# Reading a minibinder interface, mutation by mutation

The binder covers a surface of helices, strands and loops on an AMP-binding enzyme C-terminal domain-containing protein from Physalacriaceae. All structures and binding effects here are computed and would need experiments to confirm them.

Target: MNTFDPDRAKLSEEVETIIYTHPGQYVREVVVAGVSAGTSRNRHEKLLRAWIVLSKAGEKAGDPAVVDALRRWTERNLVKSKWLHGGIEVVGEFPESSNGKTLRRVLVDDYERRVGVFLKGKL

Starting binder: SPIRLNMAIFYSYLKAKNAREAGERAQEIVDRDGEFSEETAREIVRLLRENFGASEDIAFLIVAELAAQ

A model of the two together, with the target as the first chain:
Amino acid sequence: MNTFDPDRAKLSEEVETIIYTHPGQYVREVVVAGVSAGTSRNRHEKLLRAWIVLSKAGEKAGDPAVVDALRRWTERNLVKSKWLHGGIEVVGEFPESSNGKTLRRVLVDDYERRVGVFLKGKL
Amino acid sequence: SPIRLNMAIFYSYLKAKNAREAGERAQEIVDRDGEFSEETAREIVRLLRENFGASEDIAFLIVAELAAQ
Repeated sequence: MNTFDPDRAKLSEEVETIIYTHPGQYVREVVVAGVSAGTSRNRHEKLLRAWIVLSKAGEKAGDPAVVDALRRWTERNLVKSKWLHGGIEVVGEFPESSNGKTLRRVLVDDYERRVGVFLKGKL
Repeated sequence: SPIRLNMAIFYSYLKAKNAREAGERAQEIVDRDGEFSEETAREIVRLLRENFGASEDIAFLIVAELAAQ
């Protein structure tokens, strides 16, 4: 269970709303969360990352076009500190609890494990 | 079956023109090598840093995601 942080929850919700409301309606579901990634000397830094499940319109447009459109949209509508420097990932479905709640921590942990394994292999 | 890189990974970190060009060049490297080996990954990191101005951190994030796709 993630520790609740109302400022982080508000930031994630703000960015999620911007993504969700793109006029192209490419997004069926979105999660925005901070990830620890890269070889930064300050490992306390978090990068905002988005995970999206495509709508039918998004599927028709294709992953690269949607990702590019959403990155540009967020950069147009948000101040630079709220940009998605941790990237945007298209997923088929979100991990869910037995009662249907999206498990945001699973998305974050999976990404951090994938990236961390590769970066450690490069040390 | 040939390895097809997920081009969306490039677009999530790079402006569209750079993402398209970097993705095309990276795919050519993978096609030439026939696999996504450690040497393939290093060459793509070098490509991103030297030809597309990516920071080392960004280049490694892109390649980490490509390797894990």

The 69-residue binder meets the target mainly through helices 1 and 4. Every mutation is in the binder, and each mutant is compared with the current lead, initially the starting design.

## E to L at position 65

Q: Does this mutation reduce affinity for the target?

A: Yes, predicted affinity falls sharply. On helix 4, E65 forms a salt bridge with target R49 and rests against Y111. Leucine touches target A37 and Y111 but cannot pair with arginine's charge, a likely reason for the loss.

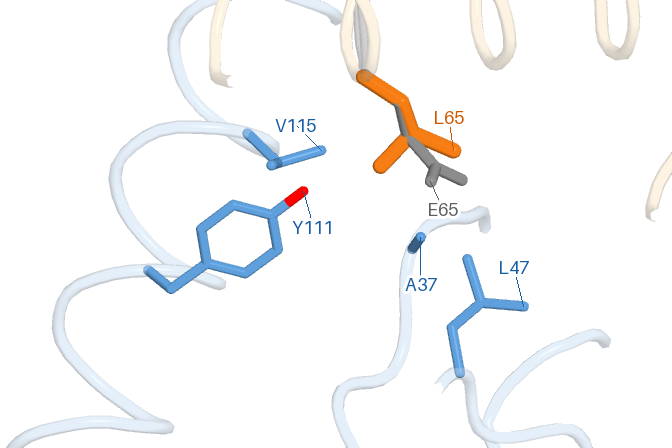
E to L at position 65 near target A37 and Y111, old binder overlaid on the new pose, with the old side chain gray, the new orange and target residues blue. The close-ups each come from a single predicted structure, whose polar contacts are dashed; the text follows the consensus of the predictions, so the two can differ.

## Y to T at position 13

Q: Can I order this mutant without worrying about losing binding?

A: No, binding is expected to drop steeply. Y13, on helix 1, lies against target G86 and G87 and hydrogen-bonds to R49, Y111 and the G86 backbone. Threonine seems too short to substitute, only grazing the target.

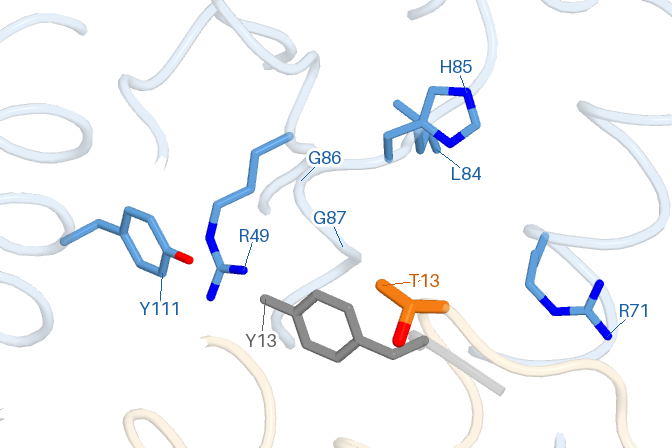
Y to T at position 13, with target R49, G86, G87 and Y111.

## Y to M at position 13, A to I at position 41

Q: Does this mutant gain or lose affinity against the current lead?

A: It loses much of its predicted affinity, and cannot be placed reliably. Methionine lacks tyrosine's ring and hydroxyl, while isoleucine adds bulk on helix 3 near target F118. Either could be responsible.

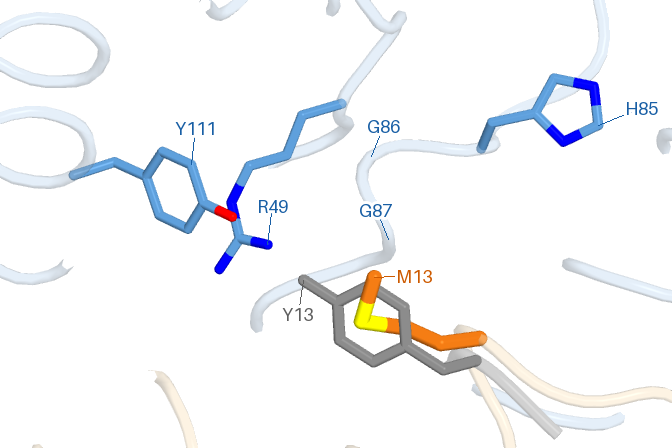
Y to M at position 13, with target R49, G86 and Y111.

## A to G at position 8, E to Q at position 65

Q: Do these mutations weaken binding?

A: Yes, greatly, in the model, and the binder shifts. Glycine gives up A8's packing against target D63, P64 and V67 and may loosen helix 1. Uncharged glutamine touches target A37 and V115 but loses the R49 salt bridge.

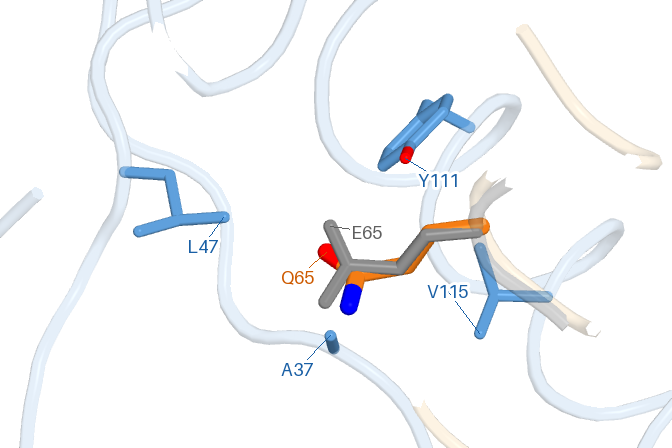
E to Q at position 65 near target A37 and V115, old binder overlaid on the new pose.

## R to W at position 42, A to D at position 68

Q: Can I order this pair and expect binding to hold?

A: No, a large drop is predicted. Neither residue at position 42 keeps steady contact with the target, and binder D68 adds a salt bridge to target R114, which alanine already touched. Binder F60 leaves target F118, but the contacts offer no clear explanation.

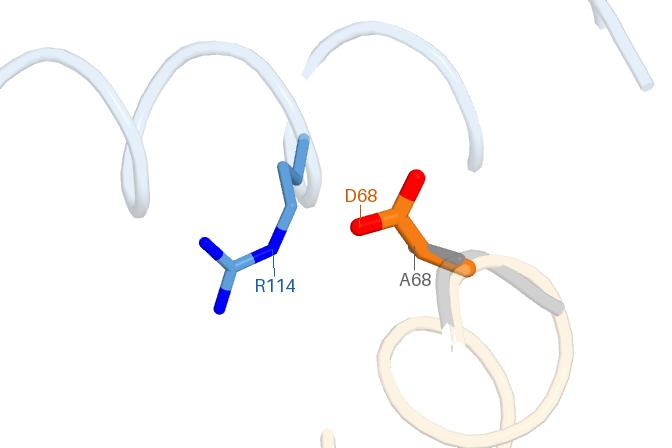
A to D at position 68, with target R114.

## V to I at position 45

Q: Is affinity gained or lost with this mutation?

A: It is predicted to gain, and this mutant becomes the current lead. Valine, on helix 3, has no steady target contact. The longer isoleucine reaches target L123, plausibly adding hydrophobic packing, though binder F60 loses its contact with F118.

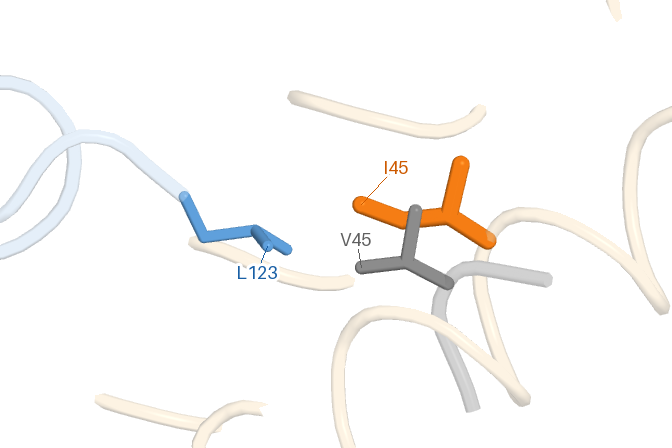
V to I at position 45, with target L123.

## L to F at position 14, E to K at position 65

Q: Do these mutations reduce affinity?

A: Yes, computed affinity plunges, and no dependable pose emerges. Lysine puts a positive charge where glutamate paired with target R49, suggesting repulsion. The enlarged loop residue at position 14, whose backbone bonded to target R71, may also contribute.

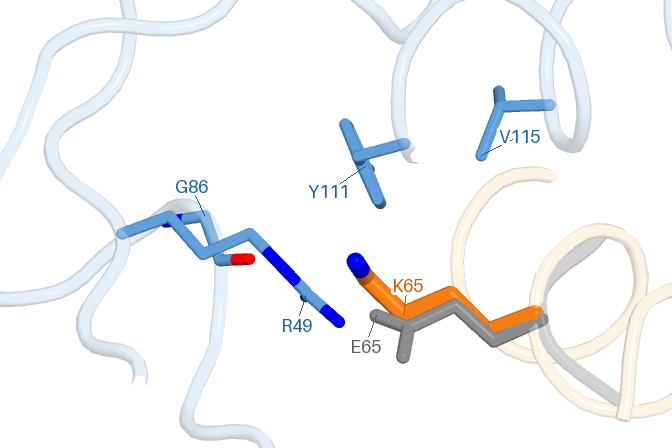
E to K at position 65, overlaid on the earlier pose, with target R49 and Y111.

## S to T at position 12, A to I at position 41

Q: Is this pair safe to order without losing binding?

A: No, binding is expected to weaken greatly. Like serine, T12 touches target G87, and it now hydrogen-bonds to the I88 backbone. Binder I41 presses on target F118, which alanine only brushed. Crowding is possible, but these contacts do not explain the loss.

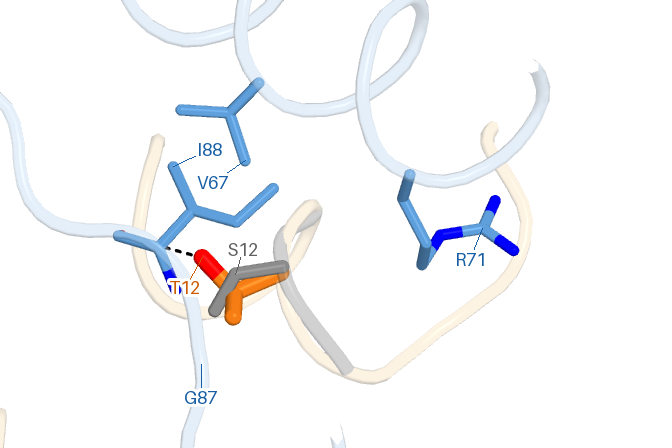
S to T at position 12, with target G87 and I88.

## V to D at position 63

Q: How does this mutant's affinity compare with the current lead's?

A: Its predicted affinity is far lower, and its pose is uncertain. Binder V63, on helix 4, rests against target F118. Burying a charge against that nonpolar ring would probably be costly.

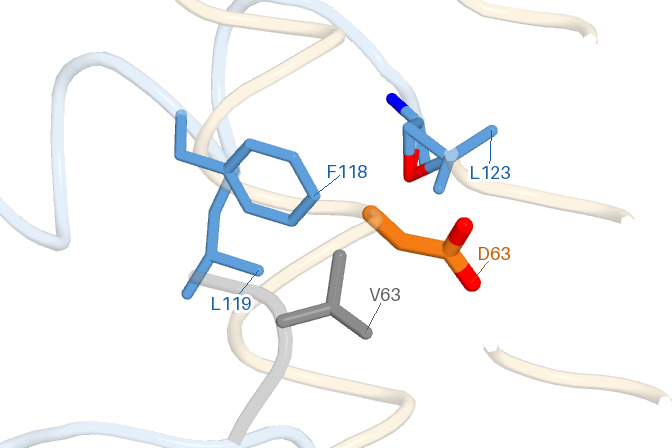
V to D at position 63, overlaid on the earlier pose, with target F118 and L119.

## S to A at position 12, K to S at position 15

Q: Do these mutations cost the binder affinity?

A: No, predicted affinity increases, and both pass into the current lead. A12 keeps serine's contact with target G87, while loop position 15 still only skims R71. Binder Y11 gains packing against target V67. Smaller side chains may let helix 1 settle, but neither mutation can take sole credit.

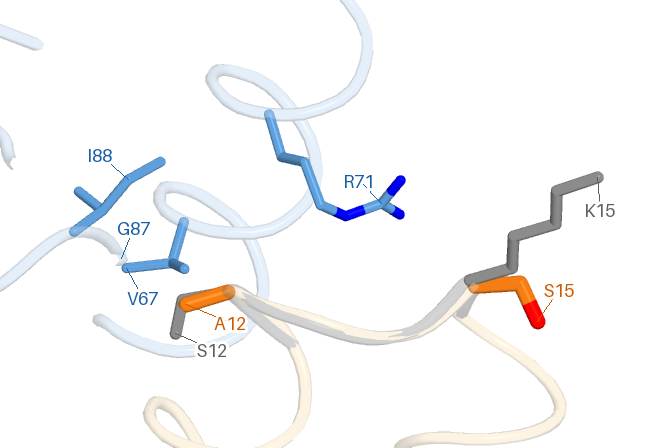
S to A at position 12 and K to S at position 15, with target R71 and G87.

## L to F at position 14

Q: Can I order this mutation alone without risking binding?

A: No, binding is expected to drop. The backbone hydrogen bond to target R71 survives and some contacts appear elsewhere, so the cause is unclear. The ring may fit the binder's own loop poorly.

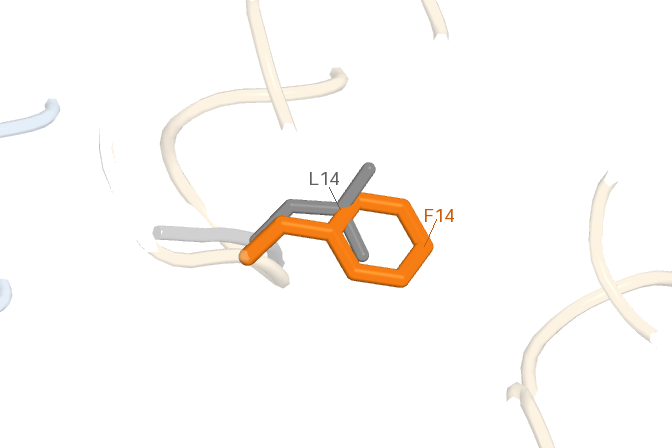
L to F at position 14, with no target residue near enough to draw.

## A to D at position 8, F to V at position 60

Q: Does this mutant gain or lose affinity?

A: It loses affinity in the model. Binder D8 trades alanine's packing for a negative charge near target D63, which probably repels it. V60, like phenylalanine, only grazes target F118 and L119. Helix 1 gains hydrogen bonds but sheds packing.

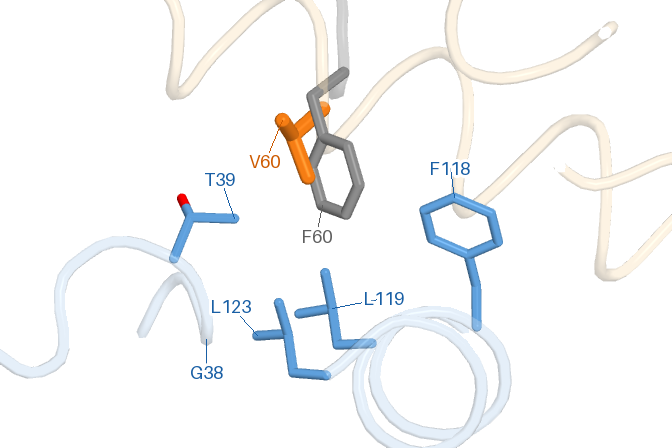
F to V at position 60, with target F118, L119 and L123.

## A to L at position 16

Q: Does this mutation weaken binding?

A: Yes, predicted binding is much weaker, with no trustworthy pose. A16, on helix 2, lightly touches target D68 and R71. Leucine may be too bulky and greasy for this charged spot.

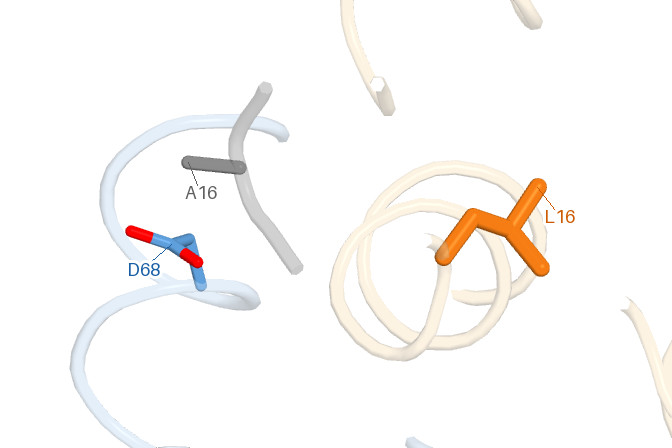
A to L at position 16, overlaid on the earlier pose, with target D68.

## E to F at position 38, R to E at position 42

Q: Can I order this mutant and count on binding?

A: No, a steep decline is expected. In the current lead, both helix 3 residues touch target L123, and R42 hydrogen-bonds to its backbone. Their replacements engage target K122 instead, F38 by packing and E42 by a salt bridge, apparently a poor exchange.

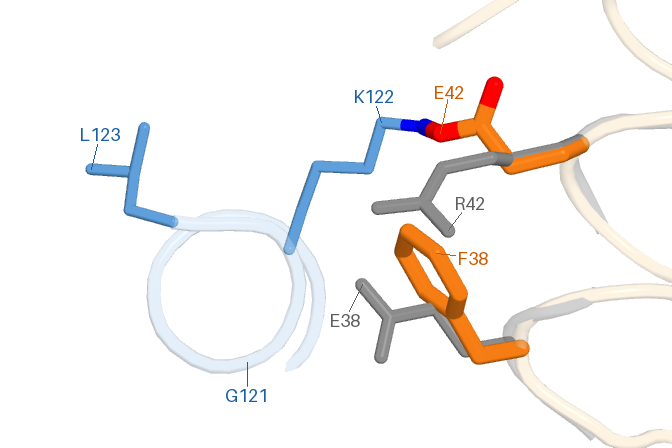
E to F at position 38 and R to E at position 42, with target K122 and L123.

## Y to F at position 13, A to G at position 41

Q: Is affinity gained or lost relative to the current lead?

A: Much of it is predicted to be lost, and the pose moves. F13 still covers target G86 and G87 but lacks the hydroxyl and loses the G86 hydrogen bond. G41 gives up alanine's contact with target F118. Both may matter.

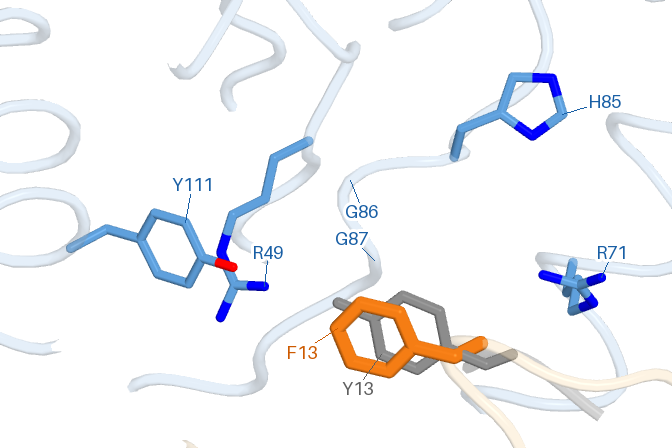
Y to F at position 13, with target R71, G86 and G87.

## I to V at position 45

Q: Does restoring valine reduce affinity?

A: No, predicted affinity stays about level, and the current lead keeps isoleucine. Valine barely reaches target L123, so isoleucine's firmer contact seems to matter little in this background.

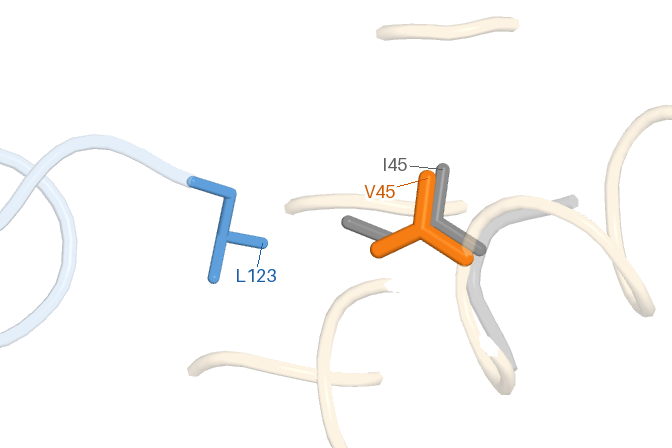
I to V at position 45, with target L123.

## L to N at position 14

Q: Can I order this mutant without fear of losing binding?

A: No, binding is expected to fall heavily, and the pose is unresolved. L14 bonds to target R71 through its backbone, so its side chain may serve to support the binder's loop, a role polar asparagine could fill poorly.

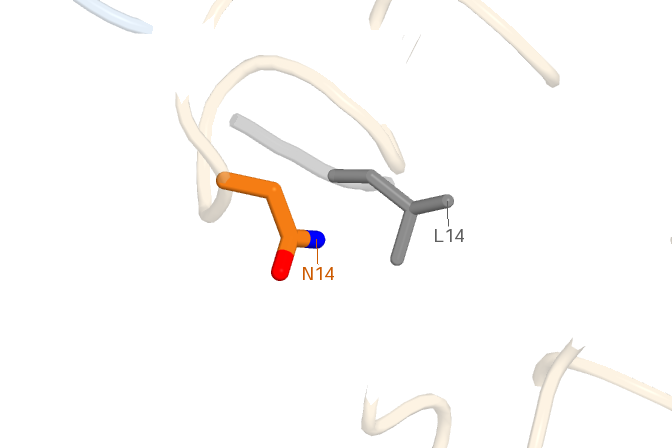
L to N at position 14, overlaid on the earlier pose, with no target residue in range.

## A to S at position 16, F to L at position 60

Q: Does this mutant gain or lose affinity against the current lead?

A: It gains predicted affinity and becomes the current lead. S16 hydrogen-bonds to target D68, which alanine only brushed, while L60 remains at the fringe of target F118. The new bond is a plausible cause, but the two mutations are not tested separately.

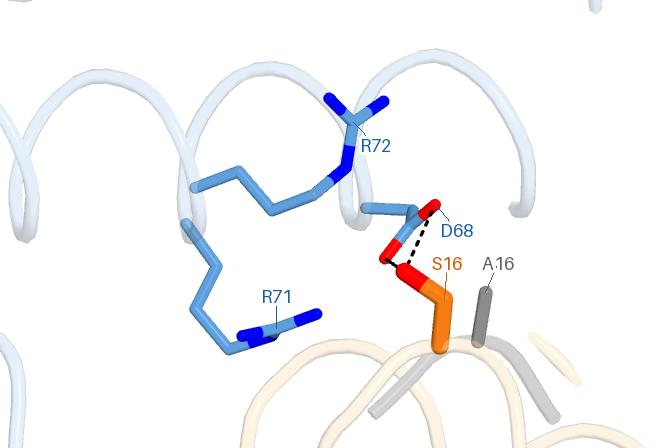
A to S at position 16, with target D68, R71 and R72.

## What this target wants from a binder

The best design overall carries A12, S15, S16, I45 and L60. It is predicted to bind far better than the start, with a confidently modelled interface.

Final binder: SPIRLNMAIFYAYLSSKNAREAGERAQEIVDRDGEFSEETAREIIRLLRENFGASEDIALLIVAELAAQ

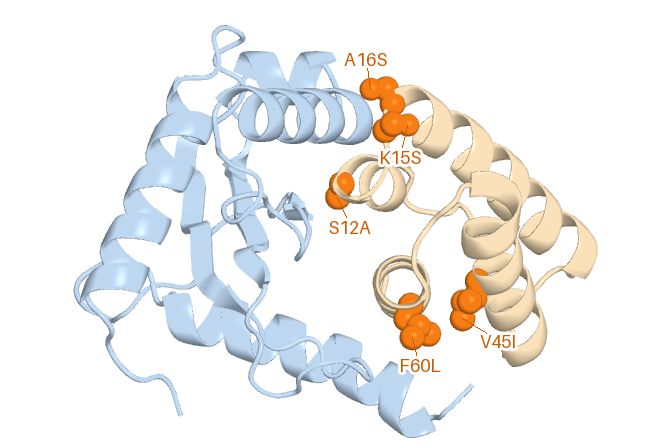
The final complex, target pale blue and binder pale orange, with side chains that differ from the start as orange spheres.

Around helix 1, the predictions favor A8 and Y11 against target P64, a small residue at position 12, and tyrosine at position 13 to cover and hydrogen-bond to the target's G86–G87 loop. They prefer leucine at binder position 14 and a small side chain at 16, where serine can reach target D68.

On helix 4, they favor E65 opposite target R49 and compact nonpolar V63 and A64 against target F118. On helix 3, E38, A41 and R42 meet target L123, and either isoleucine or valine serves at position 45.

They disfavor removing the negative charge at binder position 65, placing one at 63, or putting leucine at 16. Mutants with aspartate at 8, or glycine or isoleucine at 41, also fare worse, though always alongside another mutation. An added salt bridge is no guarantee of better predicted binding.